Biochemist: The target is the bacterial thiamine biosynthesis protein ThiS: MKVKVLKLGEAAKEVEVSEGATVEHVIQSSGFNREHMTVTLNGHPTFDTSPVQDGDVLTMNPHIKGGQI

The starting antibody Fv, numbered sequentially along each chain, is: VH: QVQLQQSGPELVRPGVSVKISCKGSGYTFTDYAMHWVKQSHAESLEWIGVIFPVFGSANYNQKFKDKATMTVDISSSTAYLELARLTSEDSAIYYCARIDVGILALDYWGQGTLVTVSS VL: DIVMTQTPKFLLVSAGDKVTITCKASQSVEEYLTWYQQKPGQSPKLLIYYADDRYAGVPDRFTGSGYGTDFTFTISTVQAEDLAVYFCQQVYGTPATFGGGTKVEIK

Co-folded model of the target and the binder:
Amino acid sequence: MKVKVLKLGEAAKEVEVSEGATVEHVIQSSGFNREHMTVTLNGHPTFDTSPVQDGDVLTMNPHIKGGQI
Amino acid sequence: QVQLQQSGPELVRPGVSVKISCKGSGYTFTDYAMHWVKQSHAESLEWIGVIFPVFGSANYNQKFKDKATMTVDISSSTAYLELARLTSEDSAIYYCARIDVGILALDYWGQGTLVTVSS
Amino acid sequence: DIVMTQTPKFLLVSAGDKVTITCKASQSVEEYLTWYQQKPGQSPKLLIYYADDRYAGVPDRFTGSGYGTDFTFTISTVQAEDLAVYFCQQVYGTPATFGGGTKVEIK
């Protein structure tokens, strides 16, 4: 199955993963660094252990915490 | 400077369709998802859905699945919302808004497009 | 759908008063709560994200707090320019639902 990956400032990718794959597997297949990233699945917060489906959109942006970081 | 410029107001009869445009400028259009929001009165905001311009794929609020179609034209940096088979309940202001995933918030909004469905 | 119950619906206050608005979610949305301001005739503007973080350029009289189901938005000393409708939005679940809004008027 194919999952779409969007990271701010990078070329958009499609990654192919096995049926039953998780967000973590998609991130690993994308080659993008997971550290300090906010990750969403179809526009909503997700866990690395969350399952993915064909045609899902995973987005990754640098985690931003105002003023206190 | 980020700007989202929407098309002008629409006055239409029941049963027709309308297509609203939202042109993004001052940023890389394909880097950000675009949301659509309906405001039917001053204190009623409803999320319609999100579209990812780089892929053209969309995720809809189930309530709007049979009413709304979101599309993009990357070459013109323009998002579109089409509303089908309009009724008086579709009379509203429709906004496009950009999401910043790092903050999970709609940081820039279009000026809104008024749709009036009259009998 | 996650229901956002926003109270009060209306406030009539004097300049310099403290304004307090609450949003209660029908289930936990963790910190994924956003506050918007909509002045008359304008589009909504982002004020607070992640429940308590001020967006760039937002005056520090605007504060947010809360986690889970109970959220509070405060204007410490309201000014005439703060006349607006204020909305909370949860972005935890689909659909991303809004509160019913709070109209703040200055007498």

Structural biologist: Every structure and binding outcome here is a prediction, with no measurement behind it.

Biochemist: Which way, if any, would VL D53→E move binding?

Structural biologist: Predicted binding stays about level. In CDR-L2, aspartate forms a salt bridge with the target's K65 and a hydrogen bond to its G66 backbone. The longer glutamate keeps that bond and still touches K65, but loses the bridge, apparently at little cost.

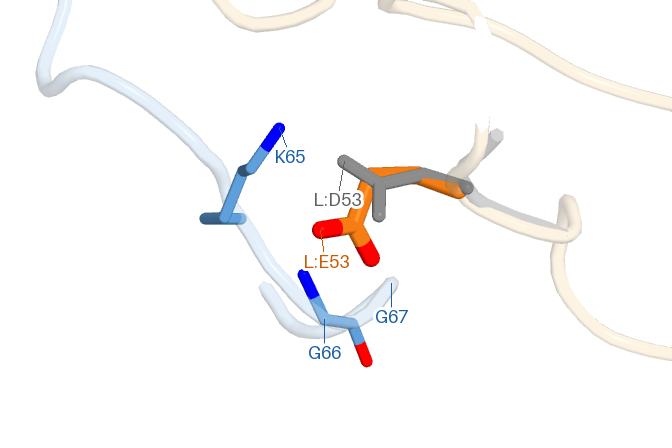
VL D53→E near the target's K65 and G66, with the old side chain gray, the new one orange and target residues blue. Here and below, any dashes link polar atoms that lie close in one sampled model; the discussion ignores those that don't recur across predictions.

Biochemist: How does VH F55→E rank against the running best?

Structural biologist: The running best is predicted to bind more strongly. This CDR-H2 phenylalanine lies against the target's K4, V5, A12 and V57. Glutamate leaves no reliable pose, perhaps because a charge suits that largely nonpolar patch poorly.

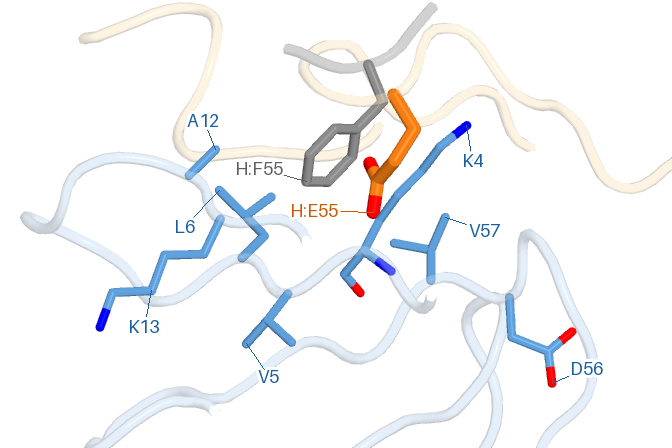
VH F55→E laid onto the earlier pose, near the target's K4, V5, A12 and V57.

Biochemist: Your verdict on VL Y32→Q?

Structural biologist: Detrimental, by prediction. The CDR-L1 tyrosine rests on the target's P45, and with glutamine the binding mode becomes uncertain. Aromatic rings stack well against proline, which a flexible amide probably cannot match.

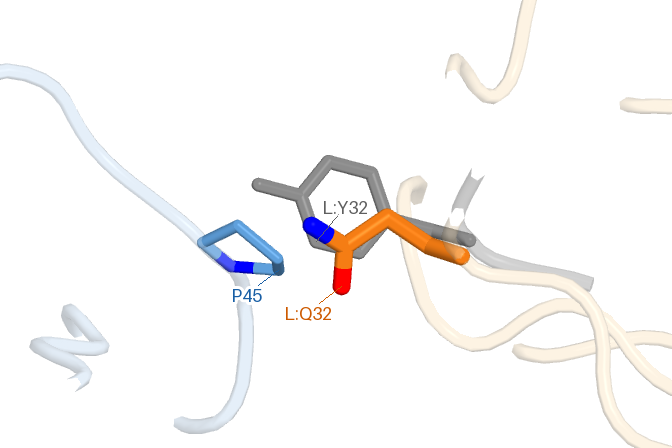
VL Y32→Q beside the target's P45.

Biochemist: Is VL D52→E an improvement?

Structural biologist: No, it's modelled as on par, so aspartate stays. This CDR-L2 residue also forms a salt bridge with the target's K65, whereas glutamate finds no lasting partner. That bridge seems dispensable too.

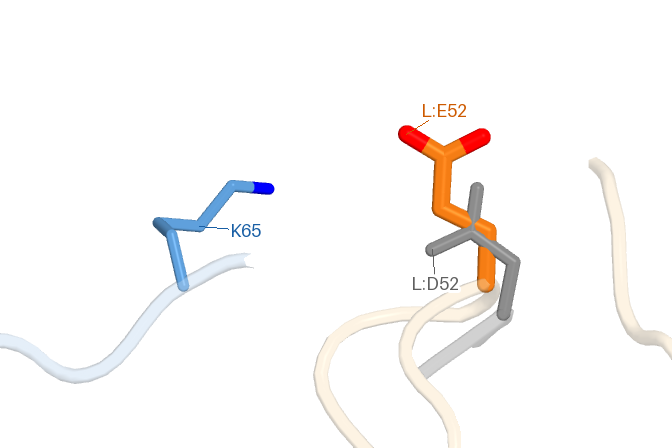
VL D52→E beside the target's K65.

Biochemist: Where would VH F55→V/S57→R take binding?

Structural biologist: Downward, in the prediction, and the pose is unresolved. In CDR-H2, valine replaces the well-seated ring, while arginine replaces a serine that grazes the target's K4 and V57. Lost packing or repulsion from that lysine could contribute, but I can't separate the swaps.

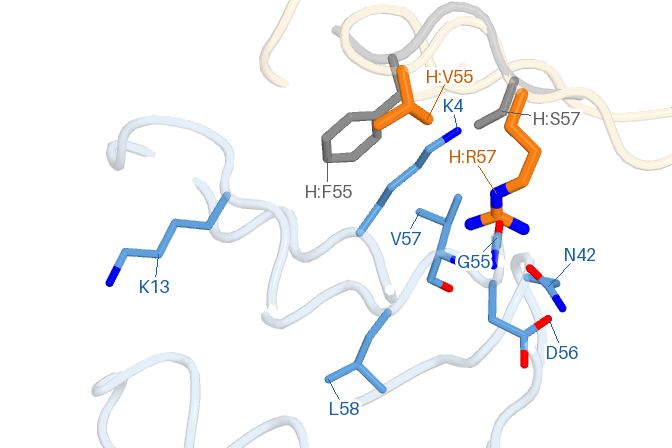
VH F55→V/S57→R laid onto the earlier pose, near the target's K4, K13 and V57.

Biochemist: Which binds more strongly, VH F55→Y or the running best?

Structural biologist: The running best, as computed. Tyrosine adds only a hydroxyl, yet the ring's fit against the target's K4, V5, A12 and V57 gives way to an uncertain pose. The patch may favor a wholly nonpolar ring.

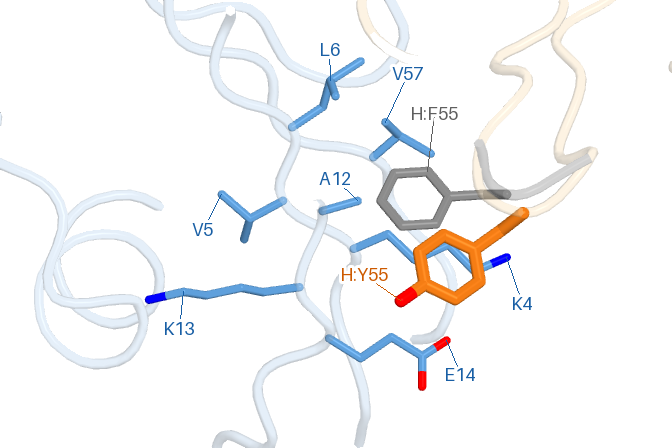
VH F55→Y laid onto the earlier pose, near the target's K4, V5, A12 and V57.

Biochemist: What's the call on VL Y49→D?

Structural biologist: Predicted to be beneficial, making it the running best. The framework tyrosine only brushes the target's I64 and G66, and aspartate holds no persistent contact. VH V101 shifts from the target's T59 and N61 to L8 and P62, while VH I103 leaves I64. Removing bulk may let the interface resettle.

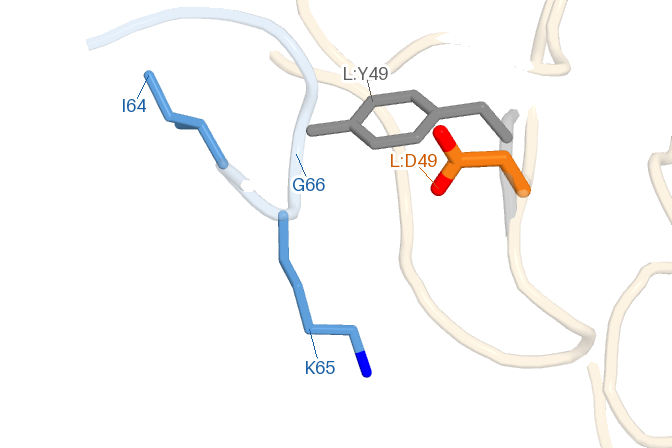
VL Y49→D near the target's I64, K65 and G66.

Biochemist: Does VH F52→L improve on that?

Structural biologist: No, it's a large predicted step backward. This CDR-H2 ring covers the target's N42, V57 and T59, and leucine yields no dependable pose. Both are hydrophobic, so the ring's breadth probably matters.

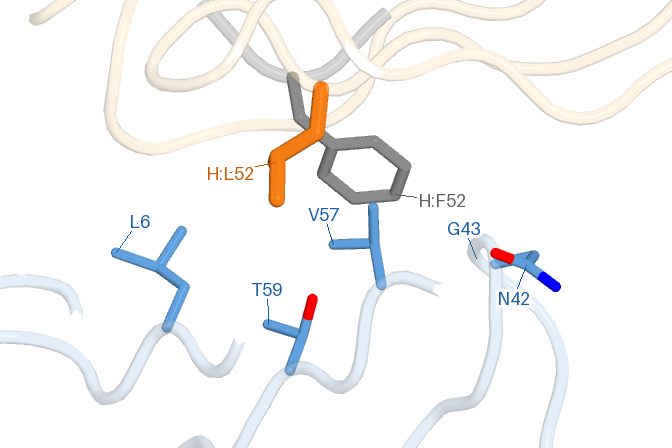
VH F52→L near the target's N42, V57 and T59.

Biochemist: In what direction would VH T30→Y shift binding?

Structural biologist: Downward, as modelled. The CDR-H1 threonine just skims the target's L6, and with tyrosine the complex can't be placed confidently. So faint a contact doesn't explain the loss.

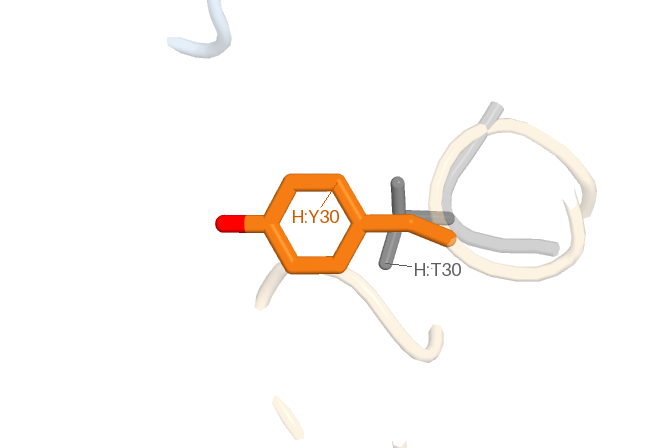
VH T30→Y, with no target residue close enough to be drawn.

Biochemist: Rank VL V91→I/T94→N against the running best.

Structural biologist: The variant appears stronger in the prediction, and both CDR-L3 swaps carry forward. Valine hardly reaches the target's H44 and P45, whereas isoleucine makes a backbone hydrogen bond to H44. Asparagine keeps threonine's packing and hydrogen bonding with that histidine. The loop may fit better, though neither swap can take the credit alone.

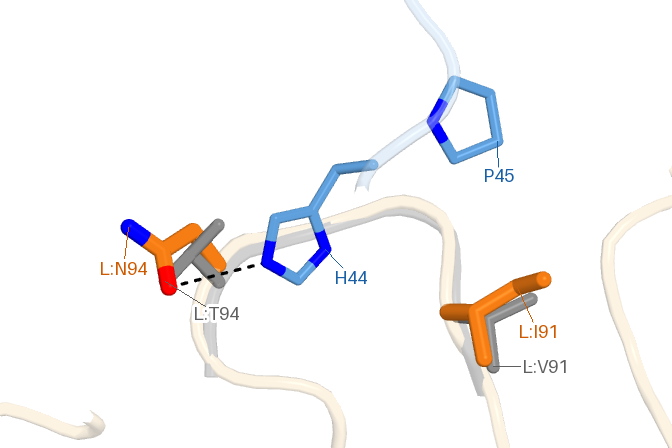
VL V91→I/T94→N beside the target's H44 and P45.

Biochemist: And the verdict on VL P95→L?

Structural biologist: Strongly detrimental, the prediction says. Either residue only grazes the target's H44, but neighboring VL N94 loses its hydrogen bond to it. VH V101 also leaves the target's L8 and I69, and new CDR-H3 contacts don't compensate. Proline restricts the backbone, so it probably holds CDR-L3 in shape.

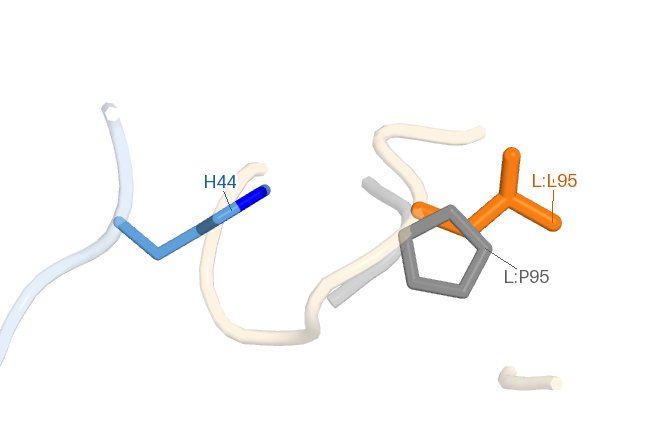
VL P95→L near the target's H44.

Biochemist: Is VH G102→L better than the running best?

Structural biologist: Yes, a predicted improvement, and it's kept. In CDR-H3, glycine scarcely meets the target's P62, H63 and I64. Leucine nestles against P62 and I64 and pairs with I64 backbone to backbone, plausibly filling vacant nonpolar space. VH N59 also gains a hydrogen bond to the target's H44, though VH L104 leaves P45.

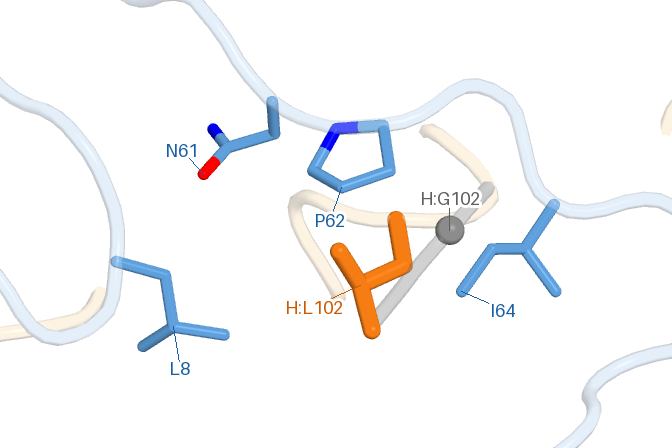
VH G102→L near the target's P62 and I64.

Biochemist: On this background, which way would VH F55→Y move binding?

Structural biologist: Sharply downward, by prediction. Phenylalanine still sits against the target's K4, V5, A12 and V57, and tyrosine again leaves the pose in doubt. The gains elsewhere don't seem to make the hydroxyl tolerable.

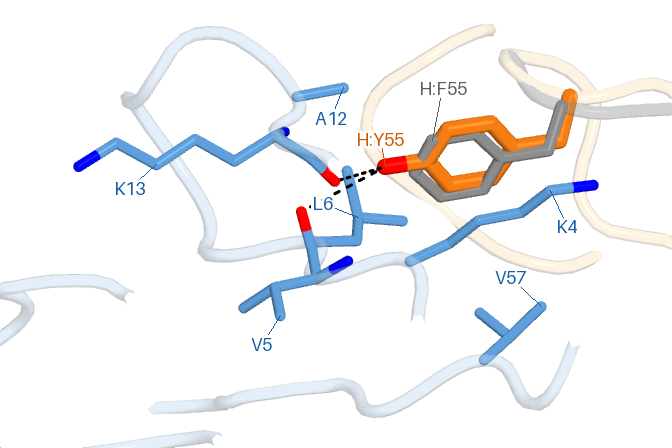
VH F55→Y near the target's K4, V5, A12 and V57.

Biochemist: How does VH L104→P compare with the running best?

Structural biologist: The running best is expected to bind more strongly. This CDR-H3 leucine leans on the target's T40, while proline merely brushes T38, and the hydrogen bond from VH N59 to the target's H44 disappears. Proline's shorter reach and constrained backbone may both hurt.

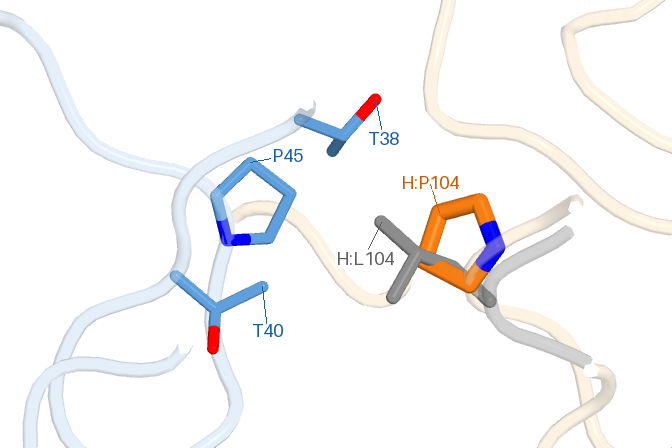
VH L104→P near the target's T38, T40 and P45.

Biochemist: What's your verdict on VH F55→Y/V101→D?

Structural biologist: Heavily detrimental, as computed. Here tyrosine keeps much of phenylalanine's packing and adds hydrogen bonds to the backbone of the target's V5 and K13, but VH V54 loses the target's A12. In CDR-H3, aspartate retains valine's contact with the target's N61 but drops L8. A charge may suit that spot poorly, though tyrosine alone already fares badly.

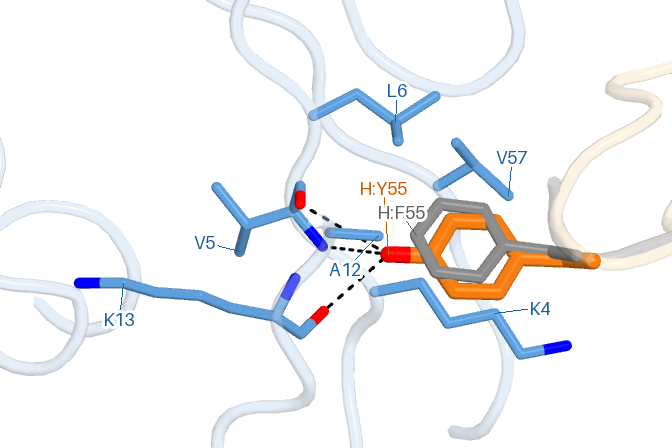
The VH F55→Y swap of this pair, near the target's V5, A12 and K13.

Biochemist: Is VL D49→G an improvement?

Structural biologist: Yes, a large predicted one, and it's kept. Aspartate only skims the target's G66, and glycine has no stable contact. Elsewhere, VH D100 now meets the target's G67 and hydrogen-bonds to its Q68 backbone, while VH F55 trades the target's V5 for L6. Both reductions in size at this framework position help, suggesting that the target's tail needs room.

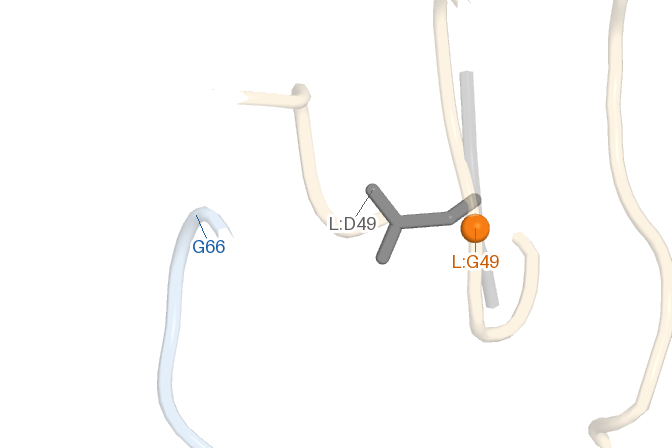
VL D49→G near the target's G66.

Biochemist: Which design is best overall?

Structural biologist: That one, carrying VH G102→L and VL Y49→G/V91→I/T94→N. It is predicted to bind far better than the start, with a confidently modelled interface. Its sequence is: VH: QVQLQQSGPELVRPGVSVKISCKGSGYTFTDYAMHWVKQSHAESLEWIGVIFPVFGSANYNQKFKDKATMTVDISSSTAYLELARLTSEDSAIYYCARIDVLILALDYWGQGTLVTVSS VL: DIVMTQTPKFLLVSAGDKVTITCKASQSVEEYLTWYQQKPGQSPKLLIGYADDRYAGVPDRFTGSGYGTDFTFTISTVQAEDLAVYFCQQIYGNPATFGGGTKVEIK

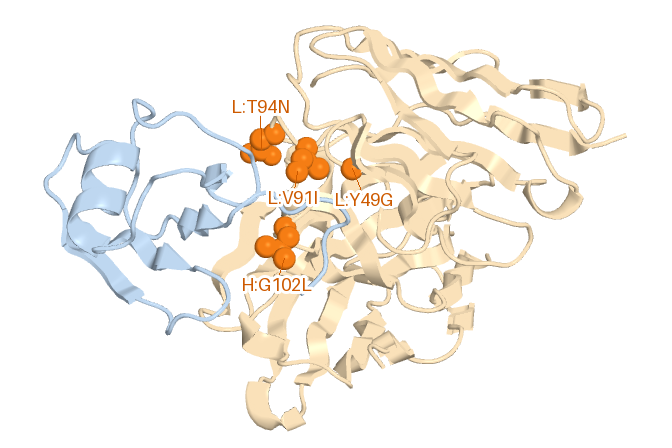
The final complex, with the target pale blue, the binder pale orange and side chains that differ from the start as orange spheres.

Biochemist: So what does this target want from a binder?

Structural biologist: The predictions favor phenylalanine at VH 52 and 55, covering the target's strand surface around V57, and tyrosine at VL 32 against the target's P45. They favor nonpolar side chains in CDR-H3, especially VH L102 against the target's P62 and I64, and VH L104 against its T40. Around the target's H44, they favor hydrogen bonds from VH N59 and the VL I91/N94 pair, with VL P95 retained. Glycine does best of the residues tried at VL 49, probably by making room.

They disfavor a charge or hydroxyl at VH 55, leucine at VH 52, tyrosine at VH 30 and proline at VH 104. Lengthening either CDR-L2 aspartate near the target's K65 brings no predicted gain.